Q: The target is a DUF1269 domain-containing protein from Actinomycetota: MTDETLPGPVDFILVEFPGSADIGPAAQALTDLVDSGTVRLYDVAVLRKAADGSCLALDLGSSDDAGGFAPFAGARSDMFDETDLAESAEALEPDTIGLLVAYENAWAVPFVNAAFSAGAQVVASERIPAQTIVDVLEAAEAAENAL

The starting design is a 94-residue minibinder: SSAFEGLSPEARDYVRNRIRLYLKADLAQAMLERGRGSPATIKETFLEALDNPRAVYAPQGPGSARDLLEFIKRQKNPRAYEFAERELREERAQ

Here is the predicted structure of the unmutated complex.
């Protein structure tokens, strides 16, 4: 018989930062989401892509280069394998930092379970990157300022 | 510890395979759009996304592989569709 408690939707992201970026604030924001129970982490990897194109997955448990992500060493799992990391690194521009995260949207668990118990089905679901939204808002501000 | 490890073995396999499928497809598309990776690397990444049927847990039976292909078609990036159609039009116009 199936599990009657469904997880929240599971997502992943690969975020690219400039190589000189301070990613500590992003690490803290993710920590806050985990500590509040808003998300649950399934896997986390930090990749450094050098200017010459070589790439290194950082050891979160022992690297000062982890950029504040050392606390997530315990969240590292085998969900992303070496091939996933290598292909992620191929997608990155030189001189960047890649953050690859898989997570459960734990905030949605009460809704998902109530809906499923009532016989619901997901009909449509889509993720819109925040970057796209920012581009639209900036365009709107530019148009407003021209008036 | 990772919440992934708290899942049953069957749920871990399902989640891993589903995420890997979409990750590989997204990475292949990103490589293509950004001009990163060799053609061989992009092809292999895309094939891994398509040919992972043995890792697919099929919760509703035989239709799951078909359902995954249809899901990819519905969720695939419209820009990837437009790119492919444009390449075909340009080849024909030559």
């Amino acid at each position: 018989m199936t599990d009657e408690t469904l997880p929240g939707p599971v997502d992943f992201i690969l975020v690219e930062f400039p190589g000189s970026a301070d990613i500590g604030p992003a690490a803290q924001a993710l920590t806050d989401l985990v500590d509040s129970g808003t998300v649950r982490l399934y896997d986390v990897a930090v990749l450094r892509k050098a200017a010459d194109g070589s790439c290194l997955a950082l050891d979160l448990g022992s690297s000062d280069d982890a950029g504040g992500f050392a606390p997530f060493a315990g969240a590292r799992s085998d969900m992303f394998d070496e091939t996933d990391l290598a292909e992620s690194a191929e997608a990155l521009e030189p001189d960047t930092i890649g953050l690859l995260v898989a997570y459960e949207n734990a905030w949605a668990v009460p809704f998902v379970n109530a809906a499923f118990s009532a016989g619901a089905q997901v009909v449509a679901s889509e993720r819109i990157p925040a970057q796209t939204i920012v581009d639209v808002l900036e365009a709107a501000e530019a148009a407003e300022n021209a008036l | 510890s990772s919440a992934f490890e708290g899942l049953s073995p069957e749920a871990r396999d399902y989640v891993r395979n589903r995420i890997r499928l979409y990750l590989k497809a997204d990475l292949a598309q990103a490589m293509l759009e950004r001009g990163r990776g060799s053609p061989a690397t992009i092809k292999e990444t895309f094939l891994e996304a398509l040919d992972n049927p043995r890792a697919v847990y099929a919760p509703q039976g035989p239709g799951s592989a078909r359902d995954l292909l249809e899901f990819i078609k519905r969720q695939k990036n419209p820009r990837a569709y437009e790119f492919a159609e444009r390449e075909l039009r340009e080849e024909r116009a030559q």

How does it sit?

A: These structures and binding effects are computed, not measured, and may be mistaken. The binder's opening loop lies against target Y42. Helix 1 sets I19 and L23 against a hydrophobic patch around target F12, while its R20 and K24 pair with the target's acidic D81, D84 and E87. Farther along, binder R34 and R36 reach target E93.

Q: Is the R20H variant worth pursuing?

A: Not for binding, which is predicted to stay about the same. In helix 1, arginine forms salt bridges with target D81 and D84. Histidine instead hydrogen-bonds to target D84 and the M79 backbone, which may compensate. The starting design remains the parent sequence.

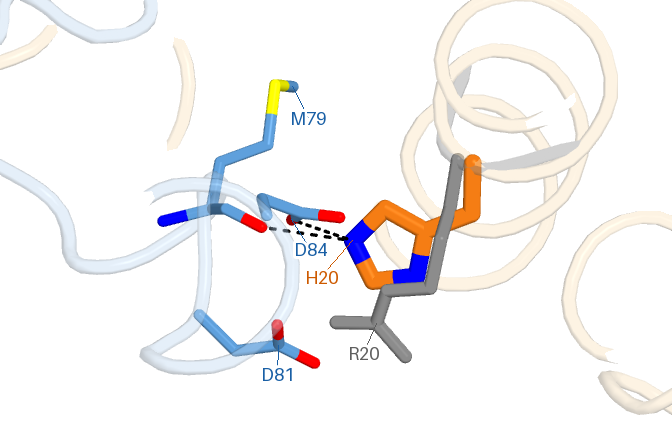
R20H, with the old side chain gray, the new one orange, and target M79, D81 and D84 blue. Dashes in these pictures mark polar contacts in a single prediction; the text counts only contacts that most of the models share.

Q: Should R20F+L23I+R36L be avoided?

A: Yes, predicted binding drops. Two arginines that pair with target D81, D84 and E93 become hydrophobic, and the leucine against target F12 and F80 changes shape. Lost charge pairing is a plausible cause, but the variant cannot be placed reliably, and no substitution is isolated.

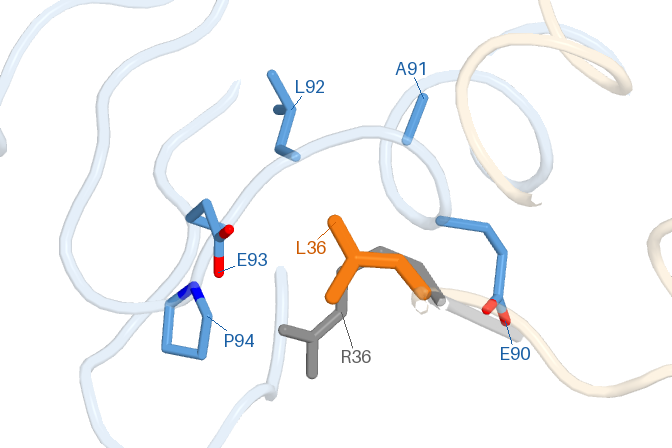
R36L beside target residues E90 through P94.

Q: Any binding benefit from F4L?

A: No predicted benefit, and no harm. Phenylalanine in the opening loop rests on target Y42, S77 and M79. Leucine keeps the contacts with Y42 and M79, suggesting that an aromatic ring is dispensable here. The parent sequence keeps F4.

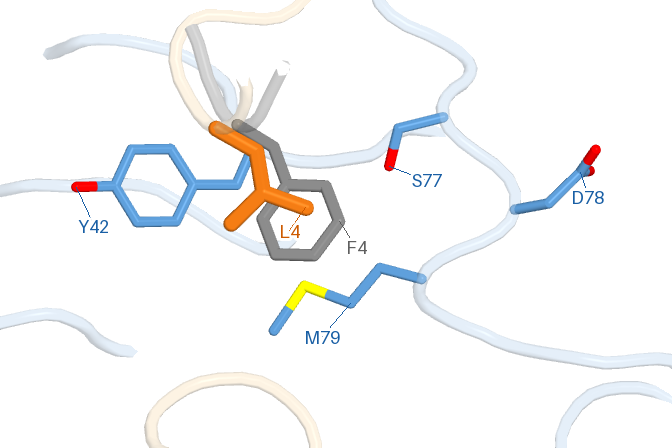
F4L with target Y42, S77, D78 and M79.

Q: Does V15L+R16F+L27M strengthen or weaken the complex?

A: It weakens it greatly in the prediction. All three lie in helix 1, where V15 meets target V10 and Y42, R16 grazes target D78 and M79, and L27 rests on target E87 and S88. With no dependable structure for the variant, the cause stays open.

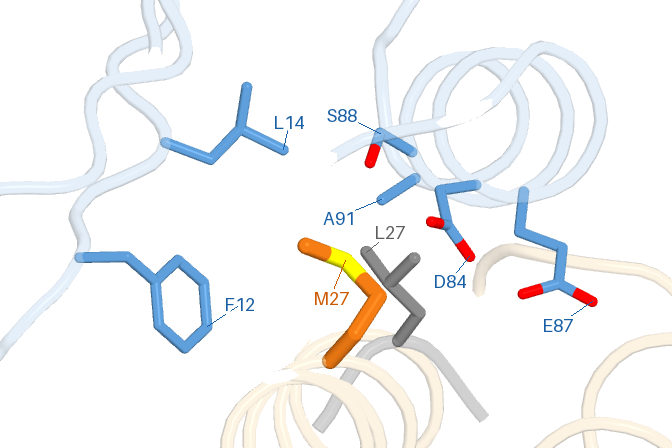
L27M among target F12, L14, E87 and S88.

Q: Is L7V worth pursuing for binding?

A: No, it is expected to bind worse. L7, in the opening loop, leans on target Y42. The shorter valine may not reach that ring, though the variant's placement is too uncertain to confirm this.

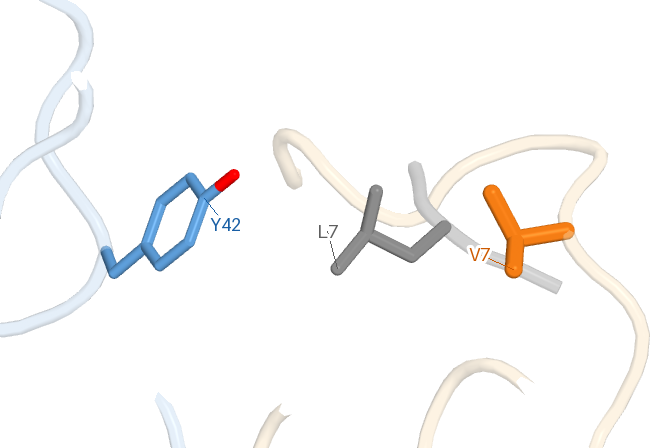
L7V next to target Y42.

Q: Should S1L+S2Q+R16F be avoided?

A: Yes, modelled binding falls. Binder S1 and R16 only brush the target, but S2 hydrogen-bonds to the backbone of target Y42 and G74. Glutamine may fit poorly where a small serine sits, although no trustworthy structure emerges and the other substitutions could contribute.

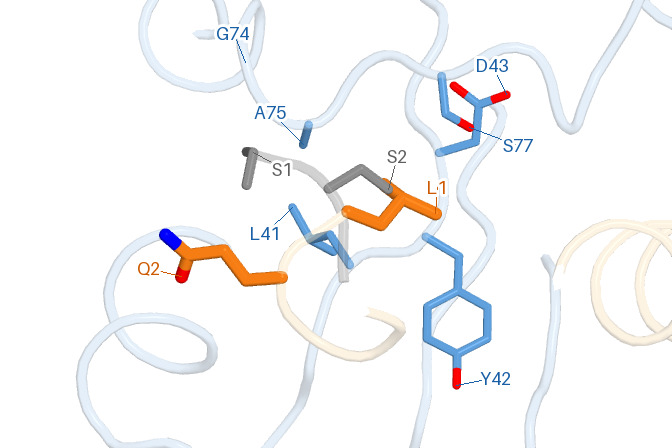
S2Q and S1L, laid onto the earlier design's pose, near target Y42, G74 and A75.

Q: Any binding benefit from S2V+D26W+R36H?

A: None is predicted, and it is probably a liability. It removes the S2 hydroxyl near target Y42, adds bulk where D26 skims target F12, and replaces the arginine paired with target E93. The new contacts cannot be established.

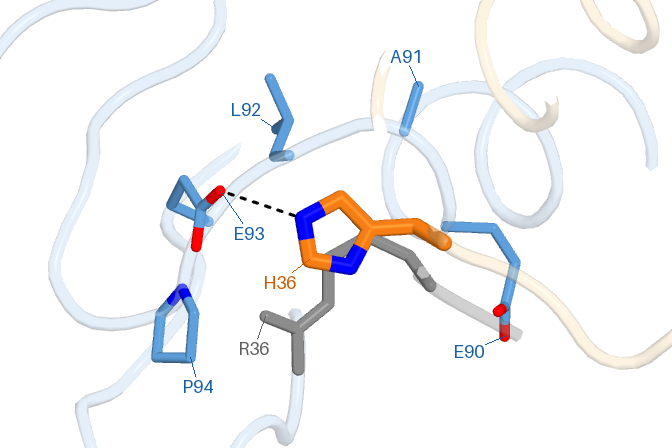
R36H alongside target residues E90 through P94.

Q: Does G37Q strengthen or weaken the complex?

A: It strengthens the predicted complex and enters the parent sequence. The loop glycine scarcely meets target E90, and glutamine has no lasting partner, so local contacts do not explain the gain. Elsewhere, binder I19 picks up target F80 and binder L23 picks up target L100, while some other packing is lost.

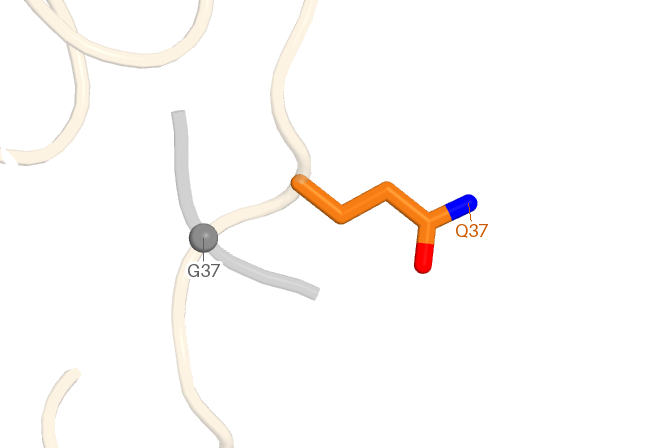
G37Q, with the old binder laid onto the new pose and no target residue close enough to draw.

Q: Is R16K worth pursuing?

A: No, on this parent sequence it is predicted to bind far worse. R16 now forms a salt bridge with target D78, hydrogen-bonds to its backbone and lies against target M79. Lysine keeps the charge, yet the variant has no reliable placement, and the contacts alone do not explain so large a loss.

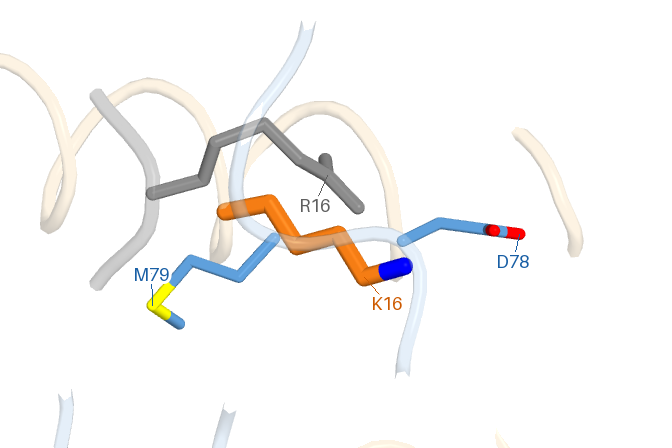
R16K with target D78 and M79.

Q: Should F4T+R36H+K76Q be avoided?

A: Yes, computed binding drops. All three are loop positions. T4 still meets target Y42 and M79, but its neighbors S2 and A3 lose hydrogen bonds to the target backbone. H36 trades the salt bridge with target E93 for a hydrogen bond, and position 76 stays peripheral. Either disturbed region could be responsible.

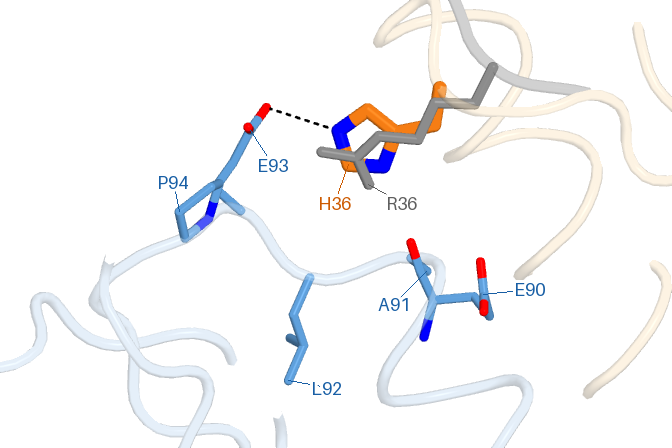
R36H near target E90, A91, L92 and E93.

Q: Any binding benefit from L23N?

A: None, it is a large predicted liability. In helix 1, L23 nestles against target F12, F80 and L100. Polar asparagine probably suits that oily patch poorly, though its own contacts are unresolved.

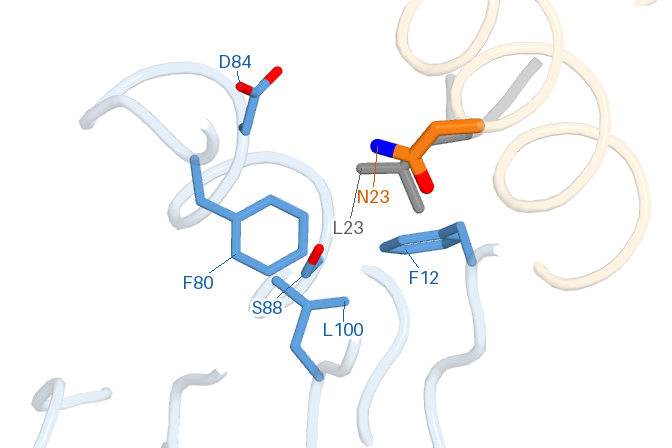
L23N among target F12, F80, D84 and L100.

Q: Does R36K strengthen or weaken the complex?

A: It is predicted to do neither, so the parent sequence stands. Lysine keeps this loop's hydrogen bonds to the backbone of target E90 and L92, but loses the one to target A91 and the salt bridge with target E93. Those lost contacts appear dispensable here.

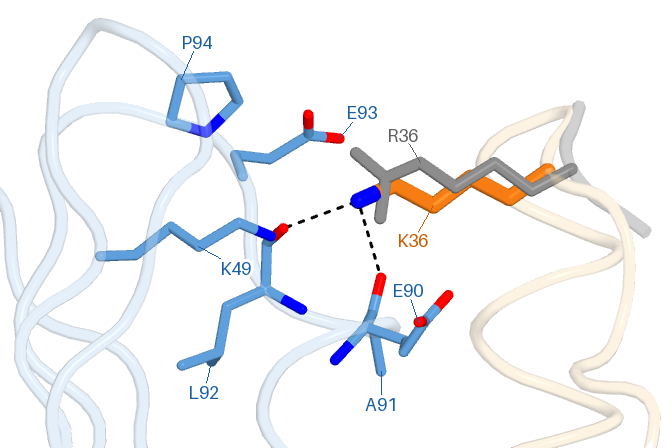
R36K with target K49 and E90 through P94.

Q: Is R36K+Q37G+P53Y worth pursuing?

A: Yes, it is predicted to bind better and becomes the parent sequence, restoring glycine at 37. K36 lies against target A91 and E93, keeping arginine's salt bridge but not its backbone hydrogen bonds, while binder R34 lets go of that glutamate. Y53 in helix 2, like the proline before it, makes no stable target contact. No single substitution can take the credit.

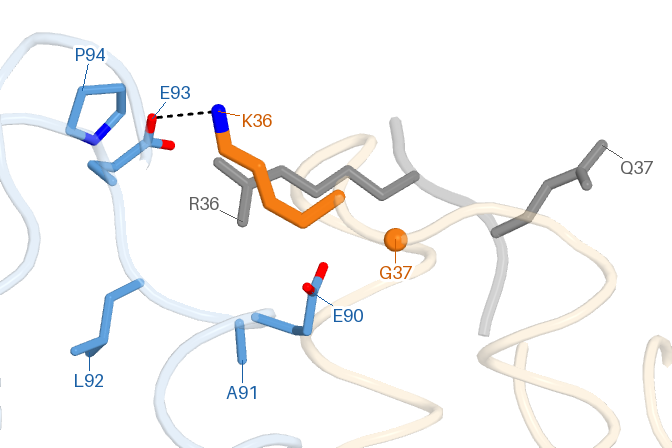
R36K and Q37G beside target residues E90 through P94.

Q: Should S1A+I19A+D26L be avoided?

A: Yes, predicted binding drops sharply. In helix 1, I19 covers target V10, F12, M79 and F80, whereas alanine hardly reaches the patch. L26 gains packing against target F12, and position 1 stays marginal. Losing isoleucine's bulk is the likeliest cause, though this trial does not isolate it.

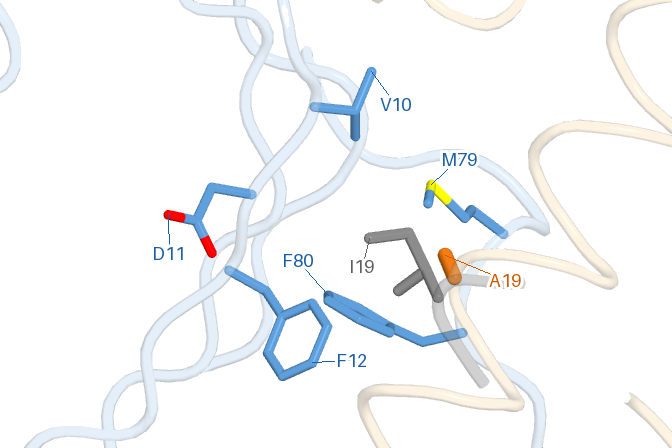
I19A among target V10, F12, M79 and F80.

Q: Any binding benefit from N77L?

A: Yes, a predicted benefit, and it is carried forward. Neither asparagine nor leucine at this loop position holds a contact with the target, and binder R16 and M31 each lose an interaction. The contacts do not account for the improvement.

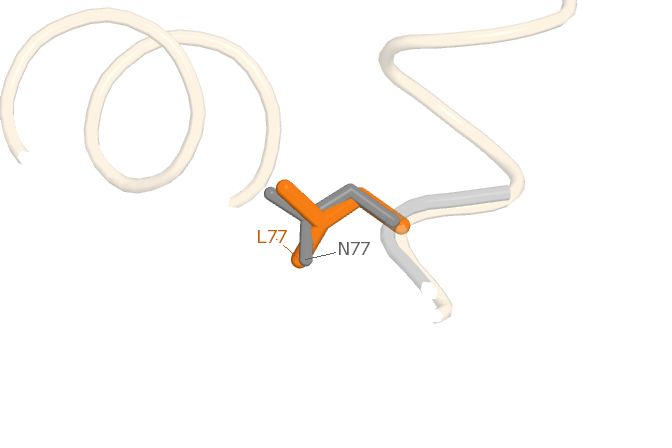
N77L, with no target residue near enough to draw.

Q: Does R16K+E44R+F46L strengthen or weaken the complex?

A: It strengthens the modelled complex, and all three are kept. Like arginine, K16 pairs with target D78 and rests on target M79. In helix 2, E44R removes a negative charge near target E87, perhaps easing repulsion, though neither R44 nor L46 steadily touches the target. R16K alone fares far worse on an earlier parent sequence, so its effect seems to depend on context.

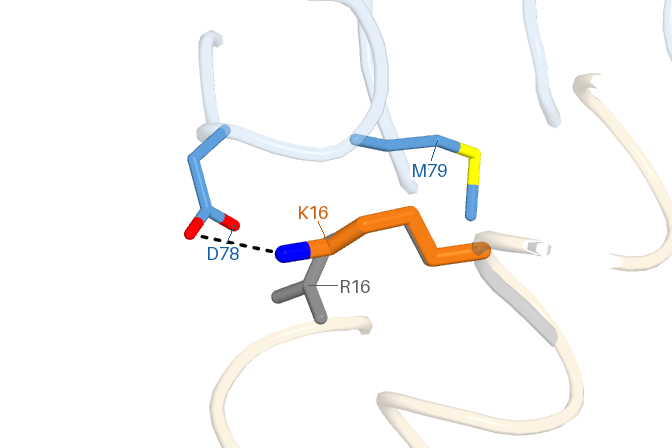
R16K beside target D78 and M79.

Q: Which design comes out best?

A: The one carrying R16K+R36K+E44R+F46L+P53Y+N77L, which has a confidently modelled interface and is predicted to bind far better than the start: SSAFEGLSPEARDYVKNRIRLYLKADLAQAMLERGKGSPATIKRTLLEALDNYRAVYAPQGPGSARDLLEFIKRQKLPRAYEFAERELREERAQ

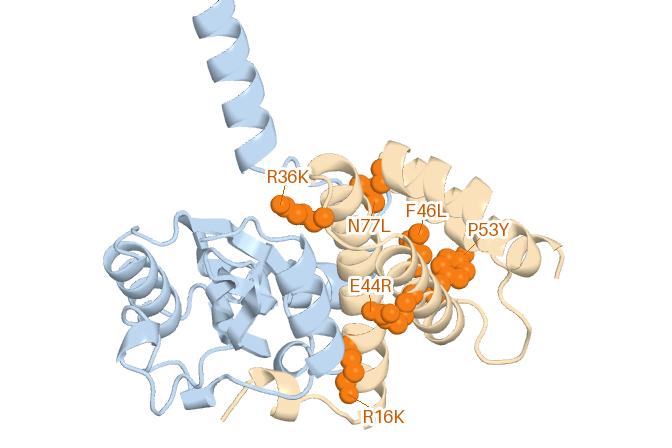
The final complex, with the target pale blue, the binder pale orange, and side chains that differ from the start as orange spheres.

Q: What does this target want from a binder?

A: The predictions favor substantial hydrophobic side chains at binder positions 19 and 23, covering the patch around target F12 and F80. Positive charges surround that core: binder K16, R20, K24, R34 and K36 meet the target's acidic D78, D81, D84, E87, E16 and E93. Histidine is tolerated at 20, and either lysine or arginine serves at 36. Against target Y42, the favored opening loop keeps serine at 2, phenylalanine or leucine at 4, and leucine at 7.

The predictions argue against a polar residue at 23 or a shorter one at 7. From combined substitutions only, they also disfavor alanine at 19, phenylalanine at 16, and leucine or histidine at 36. Positions without direct contact, such as 77, can still improve predicted binding.